Interviewer: A phenylalanine on a helix of the target sits among aromatic side chains from both chains of an antibody Fv. The target is a DUF2555 domain-containing protein from an unclassified Synechococcus.

The target sequence is MGPASITPEQLEAFDEVGIAELARRLEEDDYPTPFAGLGDWHLLRALAIHRPELVKPYVHLVDQEPFDEE

The starting Fv is VH: EVQLVESGGDLVKPGGSLKLSCAASGFTFSSYVMSWVRQTPDKRLEWVATIDTDPSDTYYPDTVKGRFTISRDNAKNTLYLQMSSLKSEDTAMYYCTRLERKFKRGPFAMLYWGQGTSVTVSS VL: NIMMTQSPSSLAVSAGEKVTMNCKSSQSDENLVEIDNIIAWYQQKPGQSPKLLIYWNSYRHSGVPDRFTGSGSGTDFTLTISSVQTEDLAVYYCHQENFFTLFTFGGGTKLEIK

Folding the sequences together gives this model.
């Protein structure tokens, strides 16, 4: 998913089930390519600001440990 | 050692076309997100294009969308930028970059840069 | 659209002095949802390609001296060099990754050593 699709209406449409699936994809790195998950990551960051009670169980997904460098 | 070597920069007239290449070595090219970034004569940096590991997934700013095409040949370890409808504003040093994700889930960084290839668009 | 404004555009200091340079992010489109800013800092020495210094606001890239510190929040970010060395002569660029325009660079701050 590319950036630029997030609207206030999309954020308001999320419920606990929708957040849990978004979180599952991010937790499991369930994406075919490195860039494919970037949109979901930014979406969860936006939800953390605008719908914080829904994101509370998943804040660890937007607060990450560093990977080692090559 | 990671190396990125750009080539194909030239002097071209407005409205012309040019194809840049970036030869990659020292890493598994097909596993990395790649970008082009340009530096204009006033030393400003501008992102130009990004291509994911799936070559069909490409991204552009509005300034070049429709005129520039990023592509890659993973078998040849080569990144390309096809430029068309060139304007004087496209005059710049063009850098090939390899993007890195330093966090499991997090932003990308432009960690490795080539030396650049110079494009001049002038009448 | 996201804009990145750096200040000052240039400065000159003596070796050993502390330097602070600023980067401000702004968004002009009211219809876009607010997101946190993600800032990186790049150093470009004369005749060289840019090099990563700081990523994700404050994390120092491996091998970068600890005199370089990234800080800030919201829309206002700073790069601080605690004791400038002669080899720090460069232009410093802030850079934002965001959801809407993907990657945006600031205009740069040129640091000279007296």
């Amino acid at each position: 998913m590319g950036p630029a699709s997030i609207t206030p209406e999309q954020l308001e449409a999320f419920d606990e089930v929708g957040i849990a699936e978004l979180a599952r994809r991010l937790e499991e790195d369930d994406y075919p390519t490195p860039f494919a998950g970037l949109g979901d990551w930014h979406l969860l960051r936006a939800l953390a600001i605008h719908r914080p009670e829904l994101v509370k169980p998943y804040v660890h997904l937007v607060d990450q440990e560093p990977f080692d460098e090559e | 050692e990671v190396q990125l070597v750009e080539s194909g920069g030239d002097l071209v007239k407005p409205g012309g076309s040019l194809k840049l290449s970036c030869a990659a070595s020292g890493f598994t090219f097909s596993s990395y997100v790649m970008s082009w970034v340009r530096q204009t004569p006033d030393k400003r940096l501008e992102w130009v294009a990004t291509i994911d590991t799936d070559p069909s997934d490409t991204y552009y700013p509005d300034t070049v969308k429709g005129r520039f095409t990023i592509s890659r040949d993973n078998a040849k370890n080569t990144l390309y930028l096809q430029m068309s409808s060139l304007k004087s504003e496209d005059t710049a040093m063009y850098y090939c970059t390899r993007l890195e994700r330093k966090f499991k889930r997090g932003p990308f960084a432009m960690l490795y840069w080539g030396q650049g290839t110079s494009v001049t668009v002038s009448s | 659209n996201i804009m990145m404004t750096q200040s000052p555009s240039s400065l000159a200091v003596s070796a050993g002095e502390k330097v602070t340079m600023n980067c401000k992010s702004s968004q002009s489109d009211e219809n876009l949802v607010e997101i946190d800013n993600i800032i990186a800092w790049y150093q470009q020495k004369p005749g060289q390609s840019p090099k990563l210094l700081i990523y994700w606001n404050s994390y120092r890239h491996s091998g970068v001296p600890d005199r370089f510190t990234g800080s800030g929040s919201g829309t206002d970010f700073t790069l601080t060099i605690s004791s400038v060395q002669t080899e720090d002569l460069a232009v410093y660029y802030c850079h934002q990754e965001n959801f809407f325009t993907l990657f945006t660079f600031g205009g740069g701050t040129k640091l000279e050593i007296k």

How should we read the comparisons?

Designer: Every structure and outcome here is a prediction, with no laboratory measurement behind it. Numbering runs sequentially along each chain, so that phenylalanine is target Phe35. Each variant is built on the best design so far and compared with it.

Interviewer: What does heavy p.Arg105Asn do?

Designer: Predicted affinity is essentially unchanged. In CDR-H3, arginine hydrogen-bonds to the backbone of target Leu26 and lies against Leu26, Trp41 and Leu61. Asparagine keeps only the Leu26 contacts, so the longer reach seems dispensable here. Arginine stays.

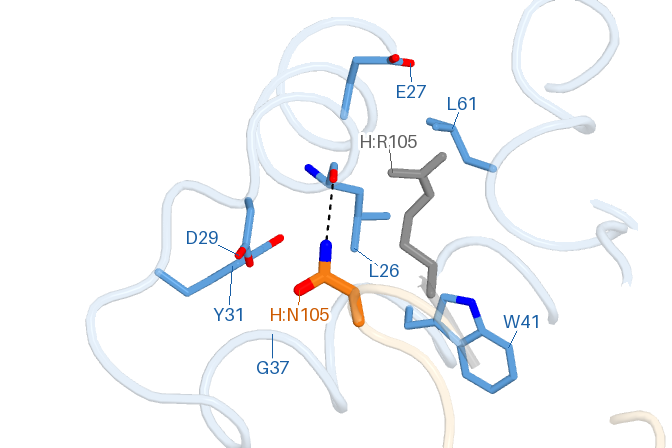
Heavy p.Arg105Asn near target Leu26, Trp41 and Leu61, with the old side chain gray, the new one orange and target residues blue. In every panel, a dashed line is a polar contact in that particular model; the text counts only contacts that most of the models share.

Interviewer: And heavy p.Asp52Thr?

Designer: That is a predicted loss. This CDR-H2 aspartate hydrogen-bonds to target Thr33 and the Phe35 backbone. Threonine touches Phe35 but makes neither bond, and heavy Asp57 bonding to Thr33 apparently cannot compensate.

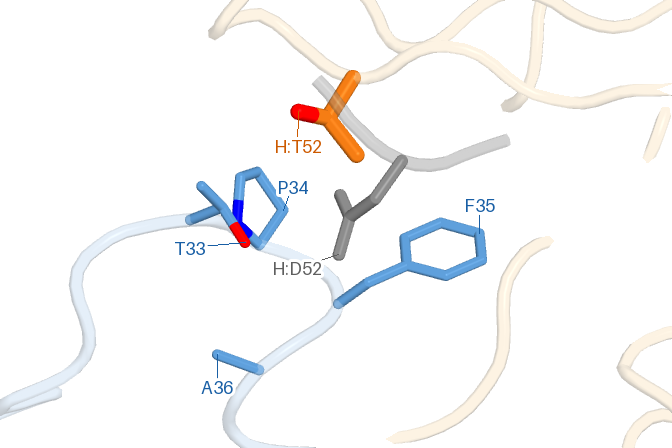
Heavy p.Asp52Thr beside target Thr33 and Phe35.

Interviewer: What about heavy p.Tyr32Trp / light p.Leu102Met?

Designer: Predicted binding stays level, so neither is kept. Neither aromatic residue at heavy 32 settles against the target, while methionine in CDR-L3 simply takes over leucine's hydrophobic contact with target Phe35.

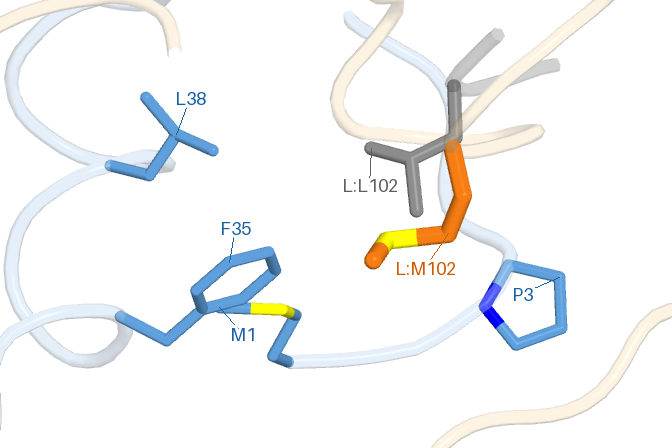
Light p.Leu102Met with target Phe35 and Leu38.

Interviewer: How does heavy p.Arg105Pro fare?

Designer: It is predicted to bind about as well, and is not adopted. Proline gives up the bond to target Leu26 but still rests on Leu26 and Trp41, and its backbone bonds to Gln64. The position seems accommodating in this setting.

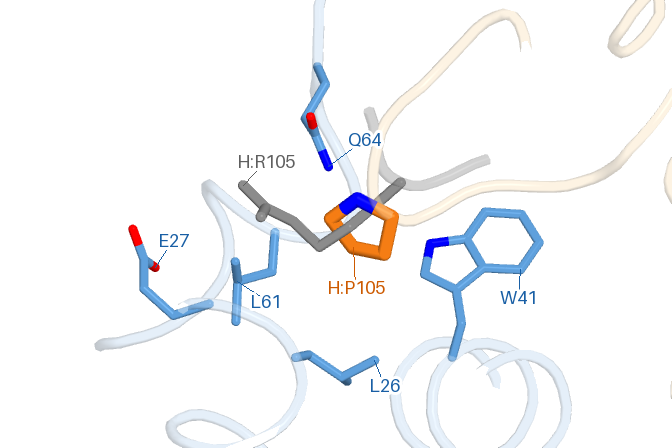
Heavy p.Arg105Pro with target Leu26, Trp41 and Gln64.

Interviewer: And heavy p.Arg105Tyr / light p.Asp36Pro?

Designer: There is no predicted change, so the starting design stands. Tyrosine covers arginine's patch and extends to target Glu27 and Gln64, bonding to Glu27 instead of Leu26. Proline in CDR-L1 preserves the backbone bond to target Arg45 and adds contact with Ile49. Light Glu97, meanwhile, loses its bond to target His42.

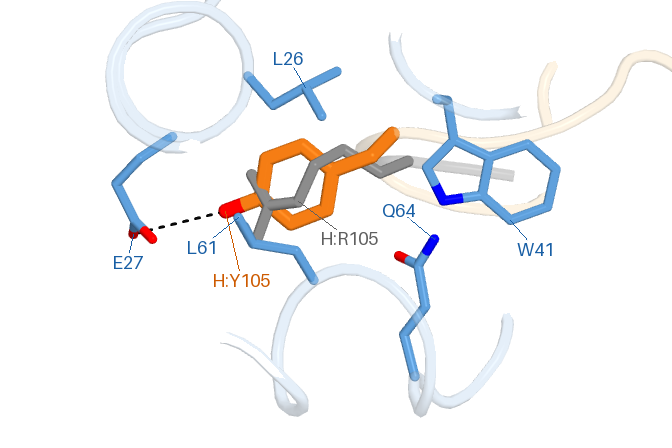
Heavy p.Arg105Tyr among target Leu26, Glu27, Trp41, Leu61 and Gln64.

Interviewer: What happens with heavy p.Asp52Gly?

Designer: It is a poorer predicted binder. Glycine loses aspartate's hydrogen bonds and only grazes target Phe35, and heavy Thr53 slips off Pro34. Together with the threonine result, this suggests the carboxylate anchors this stretch of the target.

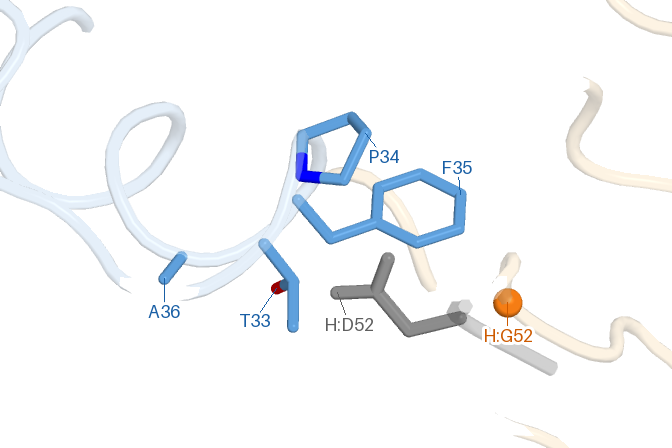
Heavy p.Asp52Gly beside target Thr33, Pro34 and Phe35.

Interviewer: Take heavy p.Val33Thr / p.Arg98Ser / p.Pro107Trp / light p.Phe103Leu.

Designer: Predicted affinity is lower. Threonine in CDR-H1 keeps target Phe35 but loses Pro34, and leucine in CDR-L3 no longer reaches Phe35. Tryptophan meets target Trp41 as proline does, and heavy 98 has no stable contact either way. Thinner packing around Phe35 is a plausible cause, though no substitution is isolated.

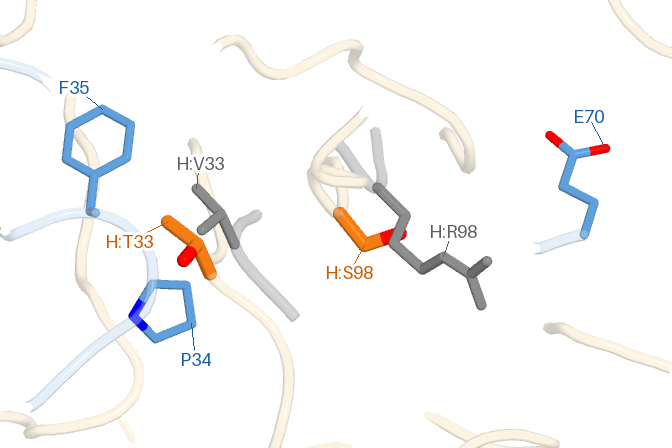
Heavy p.Val33Thr / p.Arg98Ser with target Pro34, Phe35 and Glu70.

Interviewer: What about light p.Tyr59Asn / p.Phe100Tyr?

Designer: The pair gives a predicted gain and becomes the best design so far. Asparagine in CDR-L2 hydrogen-bonds to target Gln64, where tyrosine has no lasting contact. In CDR-L3, phenylalanine only skims the target's N-terminal segment, whereas tyrosine settles on Ala4. Heavy Lys104 also gains a backbone bond with target Glu65, and heavy Arg105 a salt bridge to it. The credit belongs to the pair.

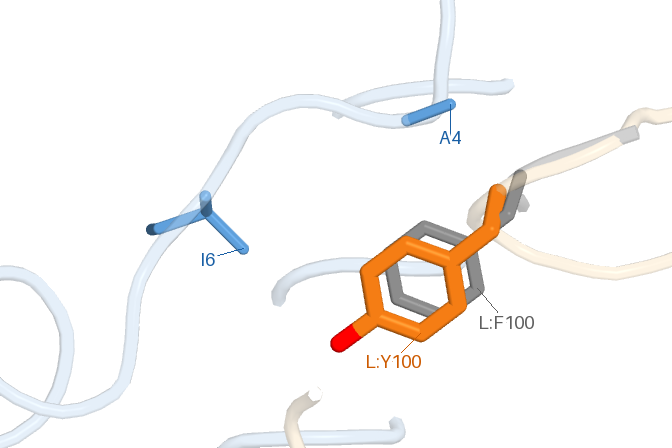
Light p.Phe100Tyr near target Ala4 and Ile6.

Interviewer: And light p.Thr101Pro?

Designer: It is predicted to bind better and is carried forward. Threonine has no consistent contact, and proline merely brushes target Gly2. However, light Tyr100 now lies against target Phe35 and Leu38, and the light Asn98 backbone bonds to His42, although some contacts elsewhere go. Proline restricts the backbone, so it may help by shaping CDR-L3.

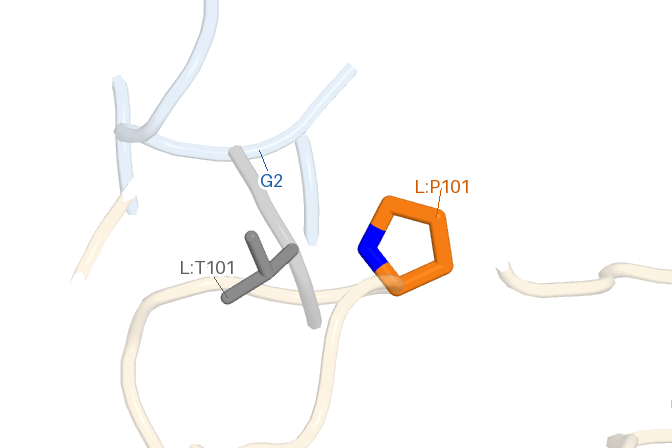
Light p.Thr101Pro near target Gly2, with the old binder laid onto the new pose.

Interviewer: What does light p.Ile35Val do?

Designer: Predicted affinity holds steady. Isoleucine has no persistent contact at this stage, and the smaller valine touches target Pro3 without evident benefit. Isoleucine stays.

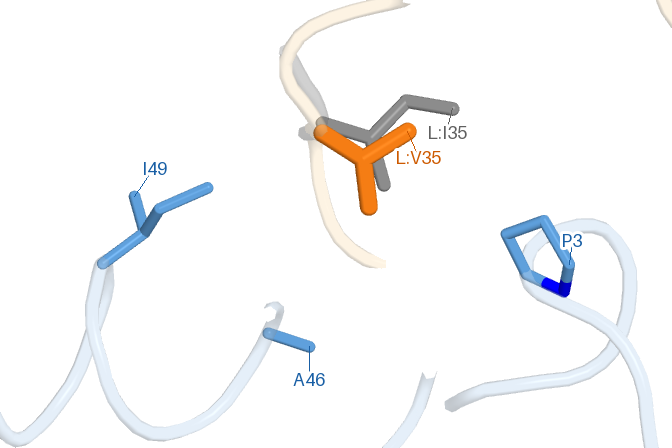
Light p.Ile35Val with target Pro3, Ala46 and Ile49.

Interviewer: And heavy p.Lys102Leu / light p.Ile35Val / p.Asp36Pro / p.Asn98Asp?

Designer: This is a better predicted binder, and all four are kept. Valine now nestles against target Arg45, Ala46 and Ile49, while proline adds Ile49 contact and retains the backbone bond to Arg45. Aspartate preserves the backbone bond to target His42, and leucine, like lysine, hardly reaches Phe67. Valine alone makes no difference, so it may need proline beside it to fit this helix, but the other substitutions could contribute.

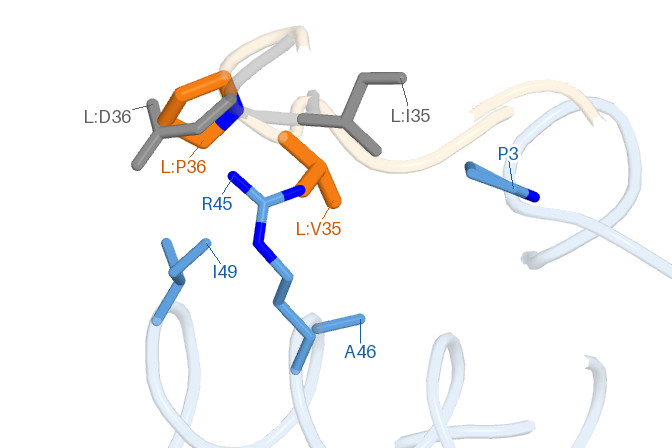
Light p.Ile35Val / p.Asp36Pro with target Arg45, Ala46 and Ile49.

Interviewer: How about heavy p.Gly106Thr / light p.Tyr100Arg?

Designer: The result is a large predicted loss. Arginine abandons tyrosine's place on target Phe35 and Leu38 for Ala4, and a charged group is probably a poor replacement on that hydrophobic patch. Threonine, like glycine, makes only glancing contact, but could strain CDR-H3. Heavy Lys104 also loses its salt bridge to target Asp68.

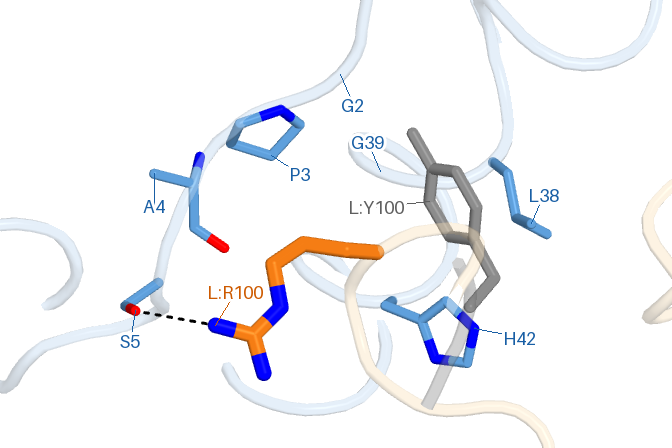
Light p.Tyr100Arg with target Ala4, Leu38 and His42.

Interviewer: And heavy p.Asp52Met / p.Phe103Ile / p.Pro107Tyr / light p.Pro36Leu?

Designer: It is predicted to bind far worse. The complex has no reliable placement, so the new contacts cannot be read. The replaced residues engage target Thr33 and Phe35, Gln64 and Glu65, Trp41, and Arg45 and Ile49, respectively. Losing heavy Asp52 fits the earlier losses, but cannot take all the blame.

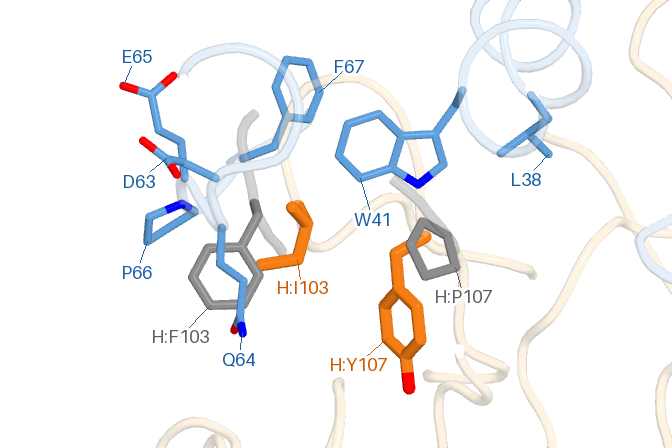
Heavy p.Phe103Ile / p.Pro107Tyr with target Trp41, Gln64 and Glu65.

Interviewer: What about heavy p.Ser31Lys / light p.Glu34Lys?

Designer: Predicted binding is much the same, and neither is retained. Heavy 31 remains at the fringe of target Pro34. Light 34 bonds to target His50 through its backbone, which probably explains why reversing its charge is tolerated.

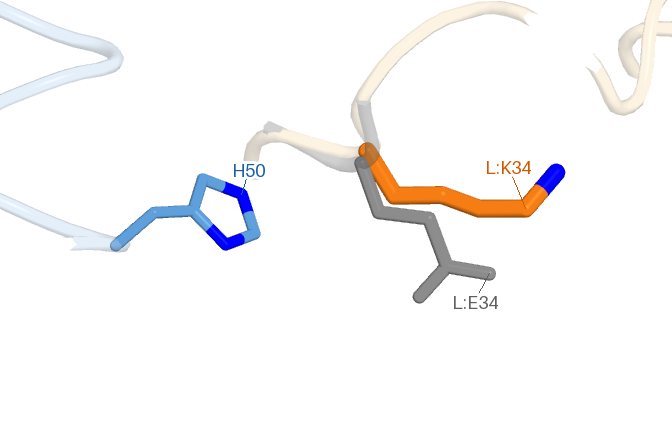
Light p.Glu34Lys beside target His50.

Interviewer: And heavy p.Arg105Tyr on its own?

Designer: Here it brings a predicted loss. Arginine by now bonds to the backbone of target Leu26 and Glu27 and forms a salt bridge with Glu65. Tyrosine bonds to Glu27 and Gln64 but cannot supply the charge, and heavy Lys104 loses its hold on Glu65 too. That network is absent from the starting design, which may explain why replacements are tolerated there.

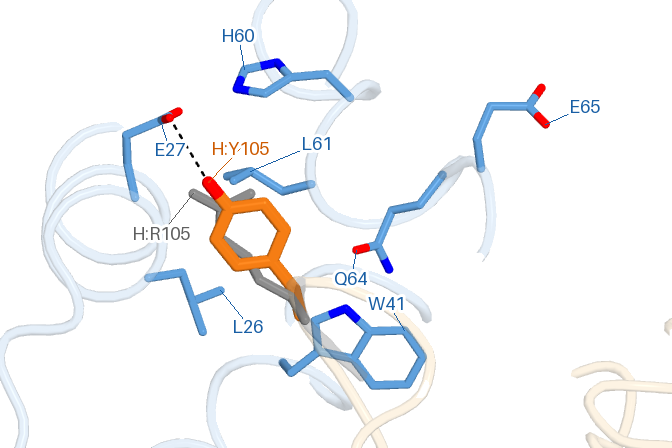
Heavy p.Arg105Tyr with target Leu26, Glu27, Gln64 and Glu65.

Interviewer: How does light p.Ile38Glu / p.Asp98Gln compare?

Designer: Predicted affinity drops. Glutamate keeps isoleucine's contacts with target Trp41 and Arg45 and adds a salt bridge to Arg45. Glutamine touches target His42 but loses the backbone bond, and light Val35 leaves Ile49. Those losses, or the cost of burying a charge beside tryptophan, may outweigh the salt bridge.

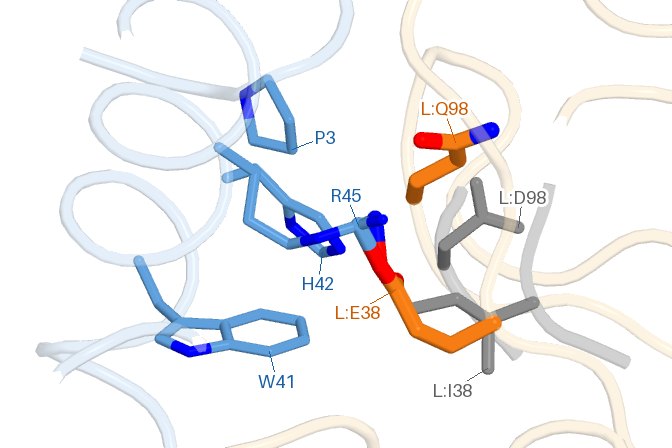
Light p.Ile38Glu / p.Asp98Gln with target Trp41, His42 and Arg45.

Interviewer: And light p.Leu32Ala?

Designer: It makes no appreciable difference to predicted affinity, so leucine stays. Leucine rests on target Ala4 and Ser5, while alanine only skims Ser5 and Ile6. That packing seems to matter little, or is offset by light Val33 reaching target His50.

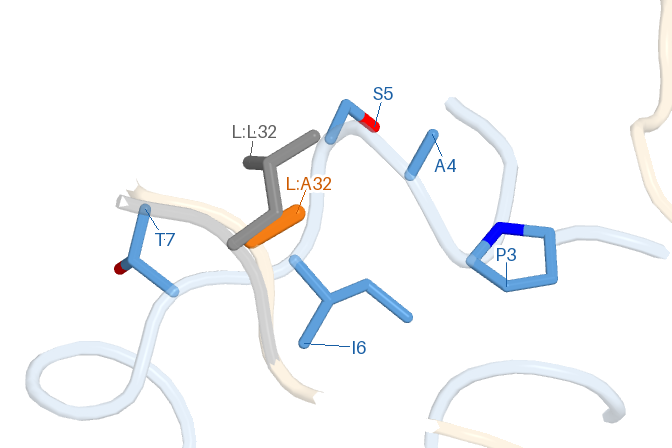
Light p.Leu32Ala near target Ala4, Ser5 and Ile6.

Interviewer: What about heavy p.Tyr59Gln / p.Leu102Met / p.Phe103Asp / light p.Leu102Asn?

Designer: The variant is predicted to bind worse. Glutamine in CDR-H2 gives up tyrosine's contact with target Phe35. Aspartate stays against target Gln64 and Glu65 and bonds to the Glu65 backbone, but brings negative charge to an acidic tail. Position 102 is marginal in both chains, before and after. The lost ring contact and the added charge are both possible causes.

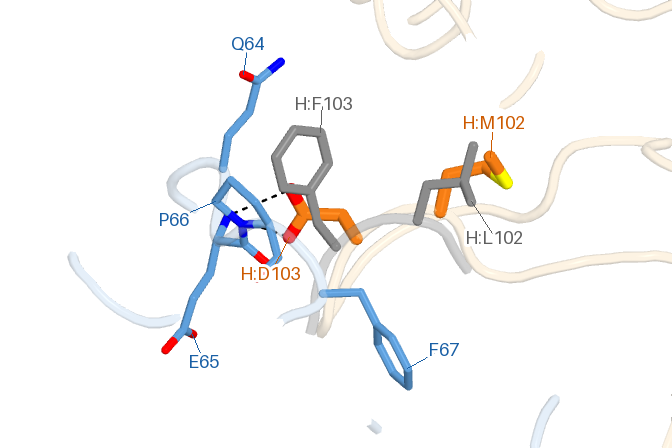
Heavy p.Leu102Met / p.Phe103Asp with target Gln64, Glu65 and Phe67.

Interviewer: Which design comes out best overall?

Designer: It combines heavy p.Lys102Leu with light p.Ile35Val / p.Asp36Pro / p.Tyr59Asn / p.Asn98Asp / p.Phe100Tyr / p.Thr101Pro. Its predicted affinity is far higher than the starting design's, with moderate confidence in the modelled interface.

Its sequence is VH: EVQLVESGGDLVKPGGSLKLSCAASGFTFSSYVMSWVRQTPDKRLEWVATIDTDPSDTYYPDTVKGRFTISRDNAKNTLYLQMSSLKSEDTAMYYCTRLERLFKRGPFAMLYWGQGTSVTVSS VL: NIMMTQSPSSLAVSAGEKVTMNCKSSQSDENLVEVPNIIAWYQQKPGQSPKLLIYWNSNRHSGVPDRFTGSGSGTDFTLTISSVQTEDLAVYYCHQEDFYPLFTFGGGTKLEIK

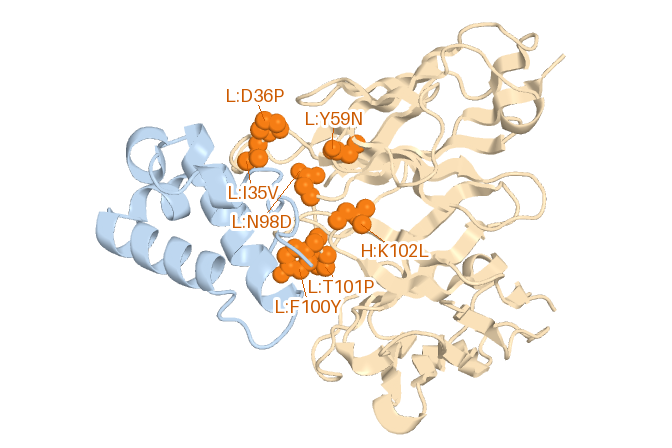
The whole final complex, with the target pale blue, the binder pale orange and side chains that differ from the start as orange spheres.

Interviewer: So what does this target want from a binder?

Designer: The predictions favor a hydrophobic, largely aromatic enclosure for target Phe35, built from heavy Val33, Tyr59 and Phe108 and light Tyr100 and Phe103. Heavy Asp52 supplies the hydrogen bonds at its edge, and light Pro101 appears to shape the loop beside it.

Along the target helix from Trp41 to Ile49, they favor the nonpolar light Val35, Pro36 and Ile38, with backbone bonds to target His42 and Arg45. The acidic tail suits positive charge at heavy 104 and 105, with light Asn59 bonding to target Gln64.

They argue against replacing heavy Asp52, thinning the packing around Phe35, or removing heavy Arg105 once it pairs with target Glu65. New charges at light 38, light 100 and heavy 103 are also suspect, though each appears only alongside other substitutions.